# Designing a nanobody against a DUF2283 protein

The target is a bacterial DUF2283 domain-containing protein, possibly one domain of it.

Target sequence: MNEITLTIHADEGHGWLYITNEQMVEYGLSKDDFSKFSYYDDEGVYAEEDVDASKVIDAVTNKGISIAFEEIAVEGLSPIRELKRTGS

Starting nanobody, numbered sequentially along the chain: EVQLQESGGGLVQAGGSLRLSCAASGSLSNVFLAGWYRQAPGKQREVVAVILAGGGASYVDSVKGRFTISRDNAKNTVYLQMNSLKPEDTAVYYCNVVDRRSRGGDEWGKGTLVTVSS

Folding the sequences together gives this model.
Amino acid sequence: MNEITLTIHADEGHGWLYITNEQMVEYGLSKDDFSKFSYYDDEGVYAEEDVDASKVIDAVTNKGISIAFEEIAVEGLSPIRELKRTGS
Amino acid sequence: EVQLQESGGGLVQAGGSLRLSCAASGSLSNVFLAGWYRQAPGKQREVVAVILAGGGASYVDSVKGRFTISRDNAKNTVYLQMNSLKPEDTAVYYCNVVDRRSRGGDEWGKGTLVTVSS
Repeated sequence: MNEITLTIHADEGHGWLYITNEQMVEYGLSKDDFSKFSYYDDEGVYAEEDVDASKVIDAVTNKGISIAFEEIAVEGLSPIRELKRTGS
Repeated sequence: EVQLQESGGGLVQAGGSLRLSCAASGSLSNVFLAGWYRQAPGKQREVVAVILAGGGASYVDSVKGRFTISRDNAKNTVYLQMNSLKPEDTAVYYCNVVDRRSRGGDEWGKGTLVTVSS
């Protein structure tokens, strides 16, 4: 069985799918694959729900890996919005 | 908490088609993604297809070109159109949604059985 868990982060207005730097290497992604609508920290990328999350899901499922999703939601605006953006 | 009810399964010959429906008890407007999953006997549940709030869809390689996920927000329903069915598609199919206001607990429906005979 090949399954990974990916975390969806949400606030009152938006959602992001998190992928770590290690997972990006494993699934053939880099920060350059993500649009200016996503954010990153030292450990990974918060892939924006409308534009970038599908890139993560496609990369994982193209390797034959199943995905389990977990959710973390916060009230108000997420601290994610203060991180640096991907893309340029 | 959104309650989900799967339907549309049944017995079908290889090469046939089925359309699965996932009716939600509440609005899908806050749904981050909706997905169809399947579990064959003795195996773990696996993702089959997901559709994102913006309409982007992703599929596991074994079903690409044969299955189509869609959603109808007016009917609060998610669909899985399954064409060119194969015996290896035999499984109980489940739908699930991830709501932006989710608090981590997962709710799975009873699923709908799809049996594909050779």

All structures and binding effects described here are computed predictions, with no experimental measurement behind them.

## The three CDR loops

What does an extra negative charge in the binder's CDR3 do? The first variant is p.Gly104Asp, and Gly104 has no known partner because the starting nanobody cannot be placed reliably on the target. The variant ranks about level with the start and is just as hard to place. The start therefore remains the parent sequence, the best design so far, on which each variant is built and against which it is judged.

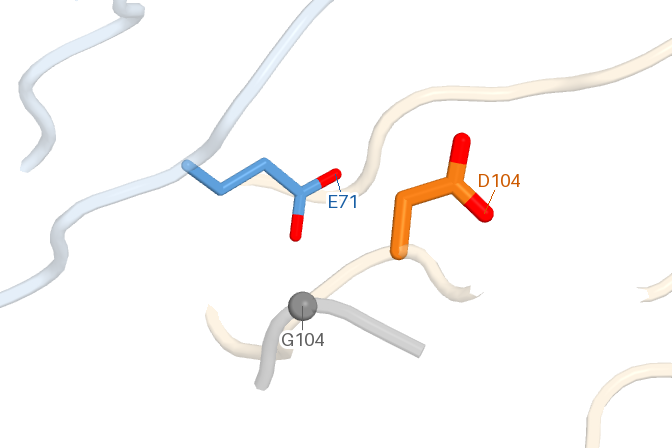
Close-up of p.Gly104Asp near target Glu71, with the old binder laid onto the new pose, the old side chain in gray, the new one in orange and target residues in blue. Dashes in these pictures mark polar contacts in a single prediction; the description keeps to bonds found in a majority of the models.

What about larger, polar side chains in CDR2? The variant p.Ala53His/p.Gly54Lys replaces two small binder residues, neither with an established contact. Predicted binding is essentially unchanged, and the pair is not kept. The binding position stays uncertain, so we learn little about either site.

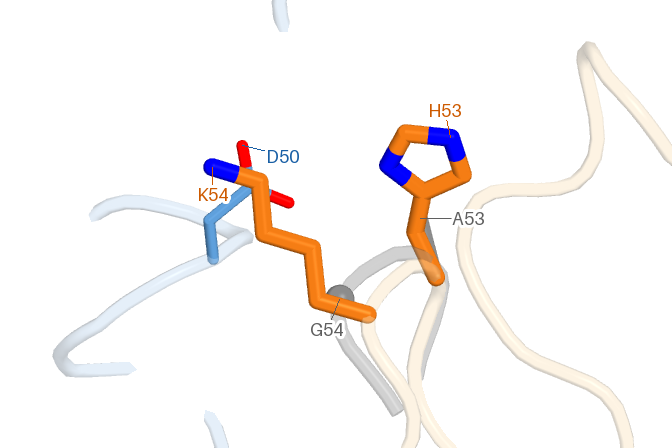
The replacements p.Ala53His/p.Gly54Lys, shown with target Asp50.

How does the binder respond to changes in CDR1 and CDR2 together? In p.Phe32Val/p.Leu33Phe/p.Ser58Arg, an aromatic ring shifts one position along CDR1 and a serine in CDR2 becomes a long cation. None of the old residues has a dependable partner. This variant ranks worse, and without a credible complex we cannot say which replacement is responsible.

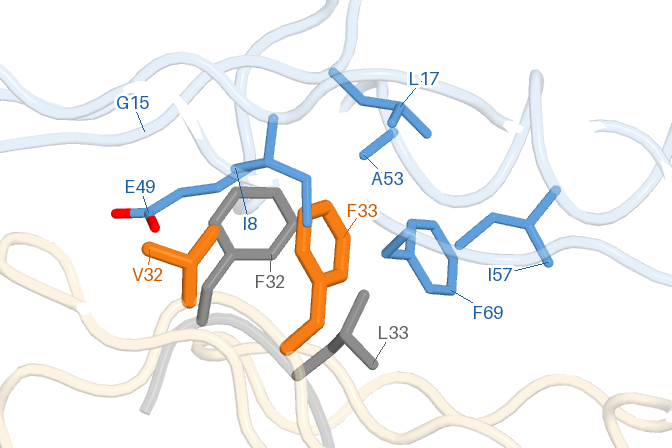
The CDR1 replacements p.Phe32Val/p.Leu33Phe, with target Ile8, Leu17, Glu49, Ala53, Ile57 and Phe69 among the residues drawn.

What if binder Ala53, still without a known contact, becomes more hydrophobic? The variant p.Ala53Leu is inferior to the parent sequence by the score. It too has no settled placement, so there are no contacts to explain the decline.

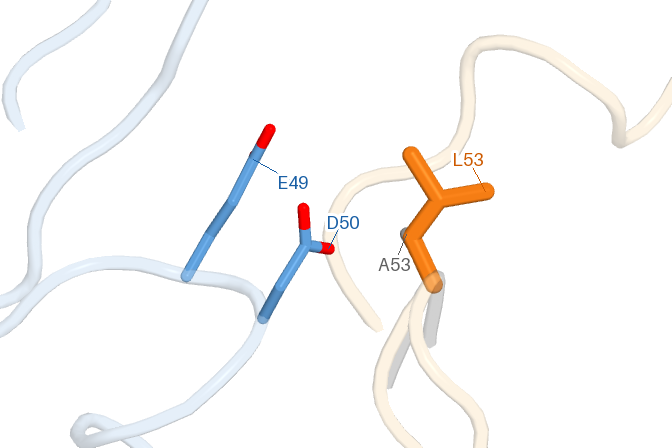
The replacement p.Ala53Leu beside target Glu49 and Asp50.

## CDR2 and CDR3

Does it matter whether binder position 56 has a side chain? With p.Gly56Lys, a CDR2 glycine of unknown contacts becomes a long, positively charged residue. The variant is predicted to bind more tightly and becomes the parent sequence. A credible complex now appears, with Lys56 resting against Ser54 on the target's helix. The target is rich in acidic residues, so the charge may help, although the added packing or the loss of glycine's flexibility could matter as much.

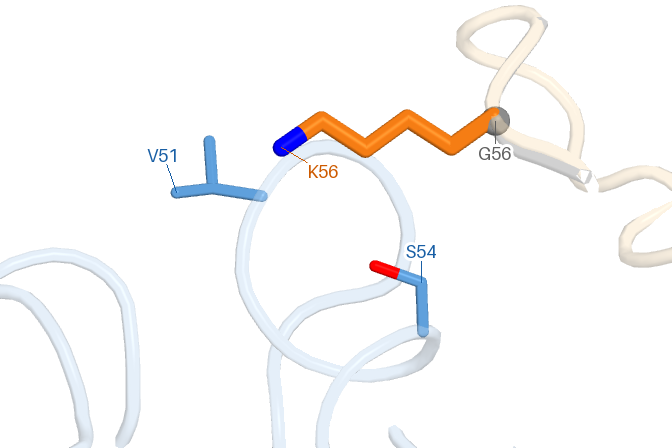
The replacement p.Gly56Lys with target Val51 and Ser54.

What happens when a charge in CDR3 is reversed? Binder Asp99 only grazes target Glu71, and p.Asp99Arg turns it positive. The result ranks worse and is set aside. Arg99 makes no more contact than aspartate did, while binder Arg101 gains packing and a salt bridge with target Glu12. These contacts do not explain the loss, and they show that a new salt bridge need not mean a better design.

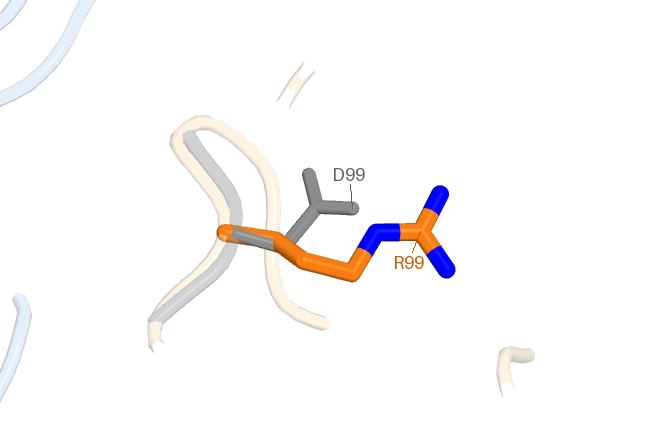
Close-up of p.Asp99Arg, with no target residue near enough to be drawn.

How would a ring fare at binder position 58? Ser58 lies against Ile57 on the target's helix and hydrogen-bonds to target Asp58, and p.Ser58Tyr moves its hydroxyl to the end of a much larger side chain. This variant is predicted to bind far more weakly, and the complex loses its defined arrangement. Serine probably suits a close approach to the helix, where tyrosine would be crowded and unable to make the same bond.

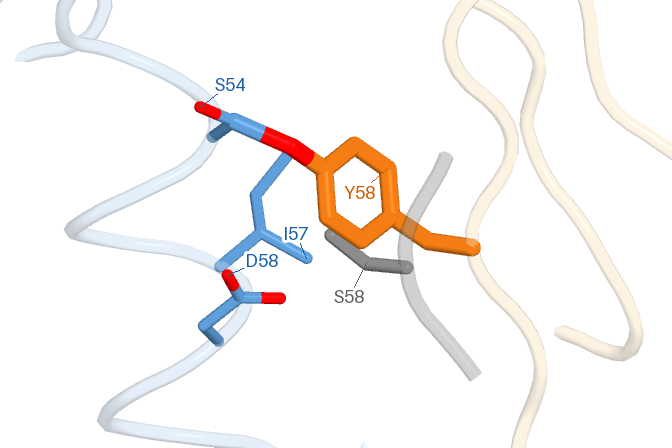
The replacement p.Ser58Tyr facing target Ser54, Ile57 and Asp58.

What follows from moving bulk around within CDR3? The variant p.Ser102Tyr/p.Arg103Gly changes binder Ser102, whose backbone hydrogen-bonds to target Glu71, and Arg103, which only brushes that glutamate. It is superior by the score, and both replacements are carried forward. Tyr102 has no lasting contact and Gly103 remains marginal, but binder Lys56 gains a hydrogen bond to the backbone of target Val51. The benefit may be indirect, perhaps through a change in loop shape, and cannot be assigned to either replacement.

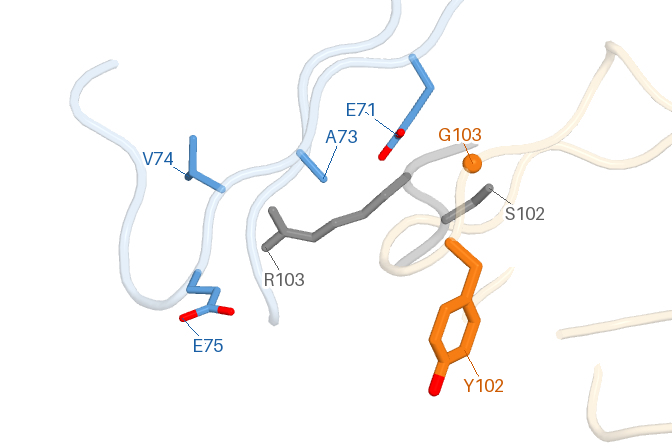
The replacements p.Ser102Tyr/p.Arg103Gly near target Glu71, Ala73, Val74 and Glu75.

How do chemically similar residues behave against the helix? In p.Lys56Arg/p.Ser58Ala, the binder exchanges the lysine that touches target Val51 and Ser54, along with the serine that touches target Ile57 and Asp58. The variant ranks far worse and can no longer be placed with confidence. Alanine lacks the hydroxyl for a bond to Asp58, which is a plausible cause, but the bulkier arginine may also contribute.

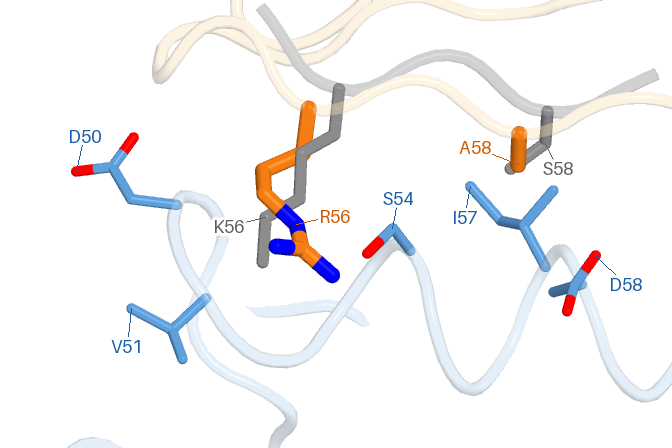
The replacements p.Lys56Arg/p.Ser58Ala with target Asp50, Val51, Ser54, Ile57 and Asp58.

And if position 58 keeps a short hydroxyl side chain while the other loops change too? The variant p.Leu33Tyr/p.Ser58Thr/p.Arg101His alters binder Leu33, which packs against target Phe69; Ser58, on the helix; and Arg101, at the fringe of target Ala73. Predicted binding is much weaker, and again no reliable complex forms. Threonine's extra methyl could crowd the helix, or tyrosine could fit poorly beside Phe69, but the three effects cannot be separated.

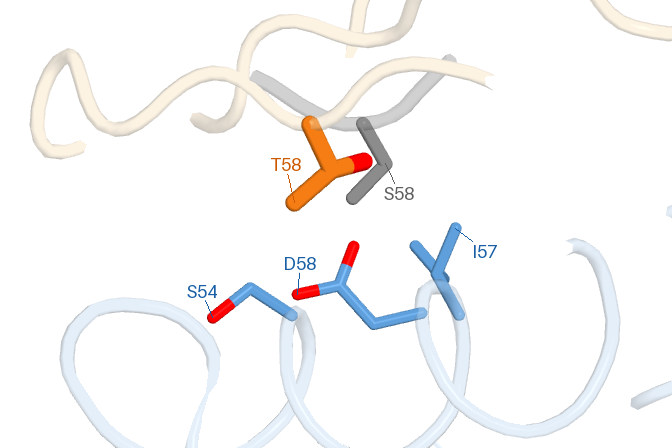
The replacement p.Ser58Thr alongside target Ser54, Ile57 and Asp58.

## CDR3, its neighboring loops and the target's strands

What do smaller or uncharged residues in CDR3 bring? Consider p.Arg101Ser/p.Tyr102Val/p.Asp106Asn, where binder Arg101 scarcely reaches target Ala73 and neither Tyr102 nor Asp106 has a steady partner. This variant ranks far better and becomes the parent sequence.

Val102 now packs against target Ala73, Val74 and Glu75, Asn106 hydrogen-bonds to the backbone of target Phe69, and Ser101 lightly touches target Glu71 and Ala73. Elsewhere, binder Phe32 gains contact with target Ala53, Leu33 with target Ile8, and framework Tyr37 bonds to the backbone of target Ile67, while binder Gly54 loses a backbone bond to target Asp50. The nanobody seems to settle along the target's strand. Asparagine's amide can donate a hydrogen bond where aspartate cannot, and it removes a negative charge near an acidic surface, though the credit belongs to the three replacements together.

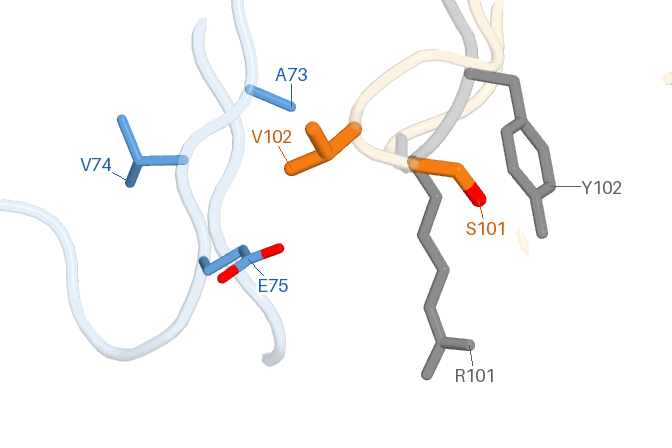
The replacements p.Arg101Ser/p.Tyr102Val with target Ala73, Val74 and Glu75, the old binder laid onto the new pose.

How does the charge reversal at position 99 behave in this setting, with a CDR1 change beside it? In p.Val31Leu/p.Asp99Arg, binder Val31 has no steady target contact and Asp99 still only skims target Glu71. The pair is predicted to bind more tightly, and both replacements are kept. Neither new side chain adds a contact, but the backbone of binder Ser101 gains a hydrogen bond to Glu71. Since Arg99 alone ranked worse earlier, the gain may come from Leu31 or from the altered CDR3 around the arginine.

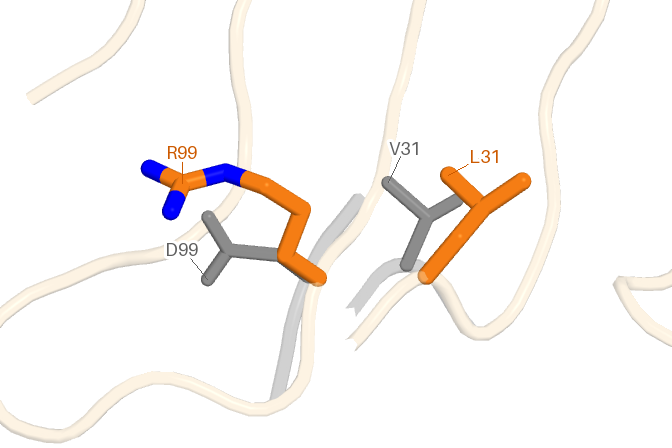
Close-up of p.Val31Leu/p.Asp99Arg, where no target residue lies close enough to be drawn.

What happens to CDR2 when it receives a proline and an acid? The variant p.Leu52Pro/p.Ser58Asp replaces binder Leu52, which packs on target Ala53 and Ser54, and Ser58, the partner of target Asp58. It is far inferior by the score, with no trustworthy placement left. Proline may distort the loop and give up leucine's packing, while the new aspartate would face a like charge. Either could be enough.

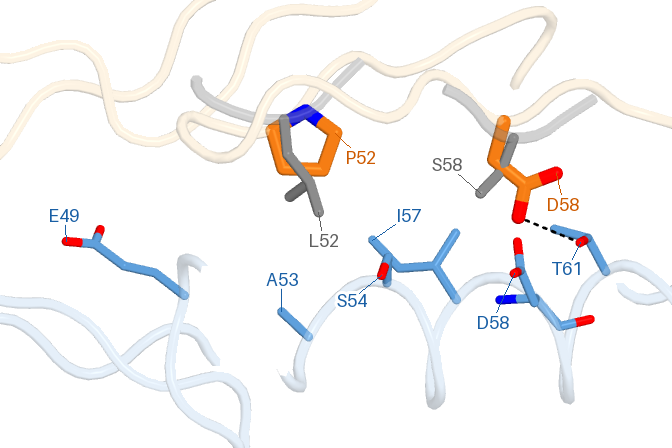
The replacements p.Leu52Pro/p.Ser58Asp, with target Ala53, Ser54, Ile57 and Asp58 among the residues drawn.

What would arginine do beside the strand that carries target Glu70 and Glu71? With p.Asn106Arg, it takes the place of the binder asparagine bonded to the backbone of target Phe69. The variant ranks far worse. Arg106 keeps that bond and adds packing on Glu70, and binder Arg100 gains packing on target Glu49. However, binder Val50 loses target Ile57, and the bond from binder Ser101 to Glu71 disappears. The long side chain may earn its local contact by shifting the rest of the interface.

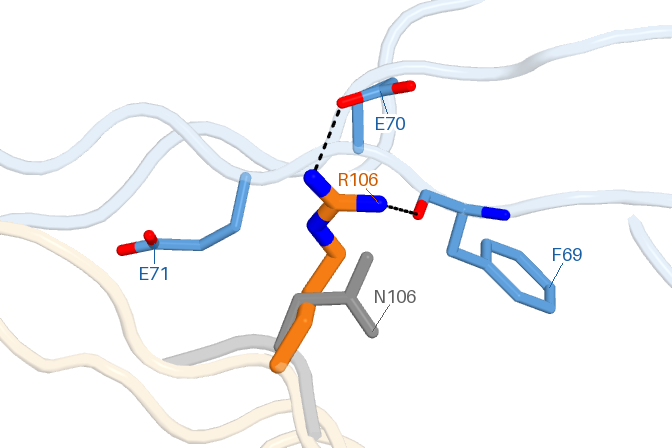
The replacement p.Asn106Arg along target Phe69, Glu70 and Glu71.

How do two asparagines sit in CDR3? The variant p.Arg100Asn/p.Gly105Asn changes binder Arg100, which packs on target Ala10 and His14 and forms a salt bridge with Glu49, and Gly105, whose backbone bonds to target Glu71. It is predicted to bind much more weakly. Asn100 still touches Ala10, but it misses His14 and offers Glu49 only a neutral hydrogen bond. Asn105 retains the backbone bond, while binder Ser101 loses its own. The missing charge pair and strain from replacing glycine are both plausible causes.

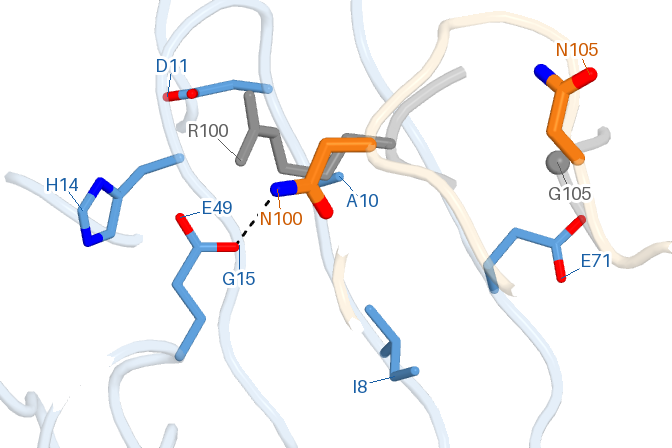
The replacements p.Arg100Asn/p.Gly105Asn, with target Ala10, His14, Glu49 and Glu71 among the residues drawn.

## The helix face and the surface around target Ile8

Does binder position 56 care which side chain it carries? Lys56 at this stage simply packs on target Ser54, and p.Lys56His puts a shorter, mostly neutral ring there. The two rank about equally, so the parent sequence keeps lysine. His56 preserves the Ser54 contact and adds packing and a hydrogen bond to target Asp58. A full positive charge thus appears unnecessary, or else the new bond makes up for it.

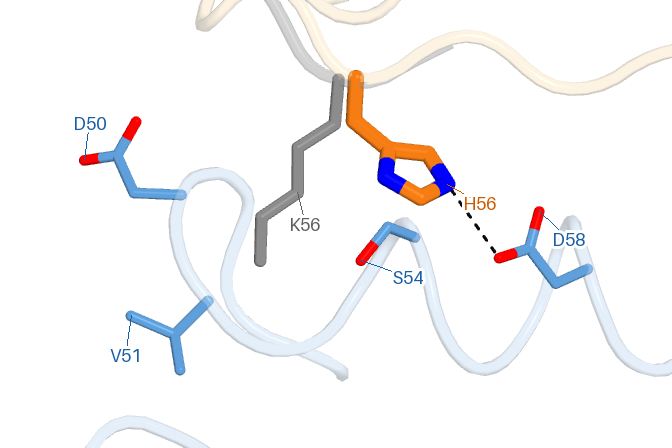
The replacement p.Lys56His with target Asp50, Val51, Ser54 and Asp58.

What difference does one hydroxyl make in CDR1? The variant p.Phe32Tyr adds it to a binder ring that packs against target Ile8, Gly15, Trp16, Leu17, Glu49 and Ala53. By the score, it is far inferior. Tyr32 hydrogen-bonds to the backbone of target Asp11 and His14 and touches Ala10, but leaves Trp16, Leu17 and Ala53. Binder Arg100 loses His14 and its salt bridge while gaining contact with target Glu12, and binder Val50 trades target Ile57 for Phe69. The hydroxyl probably draws the ring out of a largely hydrophobic pocket and disturbs its neighbors.

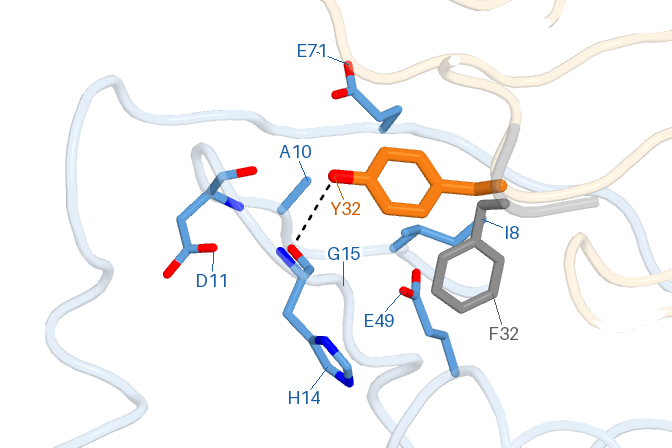
The replacement p.Phe32Tyr, with target Ile8, Ala10, Asp11, His14, Gly15 and Glu49 among the residues drawn.

What about a larger ring there, together with changes in the other loops? In p.Phe32Trp/p.Tyr59Glu/p.Gly105Val, the binder replaces the pocket phenylalanine, a tyrosine that grazes target Thr61, and the glycine bonded to target Glu71. This combination ranks far worse.

Trp32 keeps most of the pocket contacts and hydrogen-bonds to target Glu49, but loses target Ala53. Glu59 has no steady partner, though binder Val60 reaches Thr61, and Val105 loses the backbone bond. Binder Val50, Arg100 and Ser101 also let go of target Ile57, His14 and Glu71, respectively. An oversized ring and a branched residue in place of glycine could each spoil the fit, and the added acid cannot be ruled out.

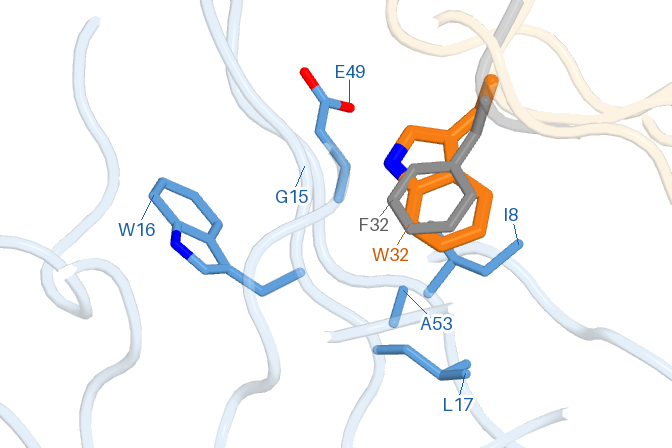
The replacement p.Phe32Trp among target Ile8, Gly15, Trp16, Leu17, Glu49 and Ala53.

How does CDR3 fare with more hydrophobic surface? The variant p.Arg100Leu/p.Val102Tyr replaces the binder arginine that meets target Ala10, His14 and Glu49, and the valine that lies on target Ala73, Val74 and Glu75. It is predicted to bind more weakly and is not kept. Tyr102 touches the same residues as valine, and Leu100 packs on target Ala10, His14 and Gly15 but cannot pair with Glu49. The lost salt bridge is the likeliest explanation, although it is not tested alone.

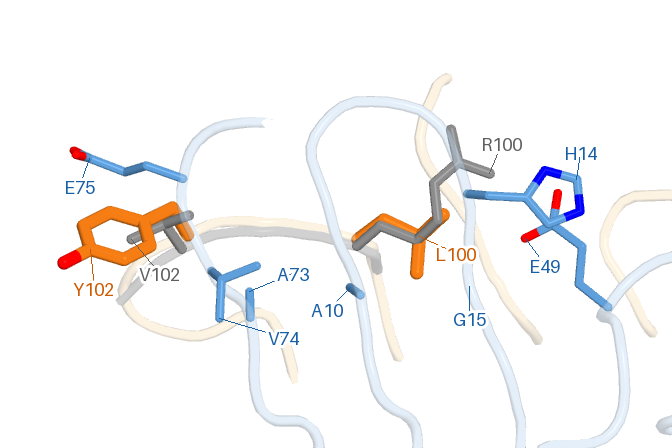
The replacements p.Arg100Leu/p.Val102Tyr with target Ala10, His14, Gly15, Glu49, Ala73, Val74 and Glu75.

## The interface as a whole

The best design carries p.Val31Leu/p.Gly56Lys/p.Asp99Arg/p.Arg101Ser/p.Ser102Val/p.Arg103Gly/p.Asp106Asn relative to the start. It ranks far better than the starting nanobody, and its interface is predicted with confidence.

Its sequence is: EVQLQESGGGLVQAGGSLRLSCAASGSLSNLFLAGWYRQAPGKQREVVAVILAGGKASYVDSVKGRFTISRDNAKNTVYLQMNSLKPEDTAVYYCNVVRRSVGGGNEWGKGTLVTVSS

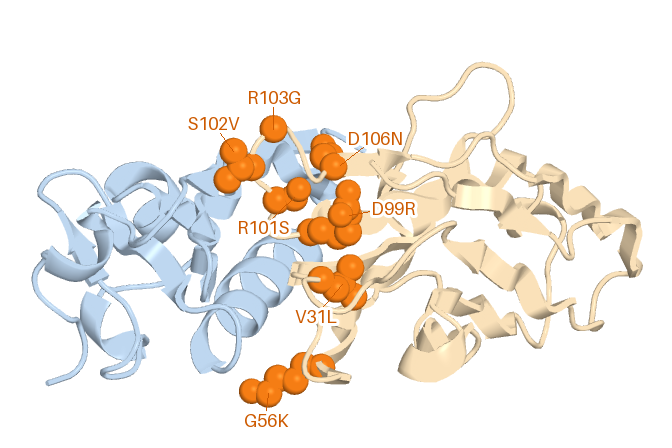
The whole final complex, with the target in pale blue, the binder in pale orange and the side chains that differ from the start as orange spheres.

So what does this target want from a binder? Around target Ile8, Trp16 and Leu17, the predictions favor a plain aromatic ring, binder Phe32, supported by Leu33 and Val98 against Ile8. Beside it, they favor the long, positive Arg100, which reaches target Glu49 while packing on Ala10 and His14.

On the target's helix, the favored set is hydrophobic binder Val50 and Leu52, lysine or histidine at 56, and the small hydroxyl of Ser58 facing target Asp58. Every variant that replaces this serine ranks worse, though only tyrosine is tested alone.

Along the target's strand, the models rely on hydrogen bonds involving backbone atoms: binder Tyr37 to target Ile67, Val47 to Ser66, Asn106 to Phe69, and Ser101 and Gly105 to Glu71. Compact residues appear to suit CDR3 here, with Val102 covering target Ala73 through Glu75.

The predictions argue against a hydroxyl on the ring at binder position 32, bulk at 58 and arginine at 106. Less firmly, because the replacements come in groups, they discourage tryptophan at 32, removing the charge at 100 and adding a side chain at 105. Above all, they disfavor gaining one local contact at the cost of the fit across pocket, helix and strand.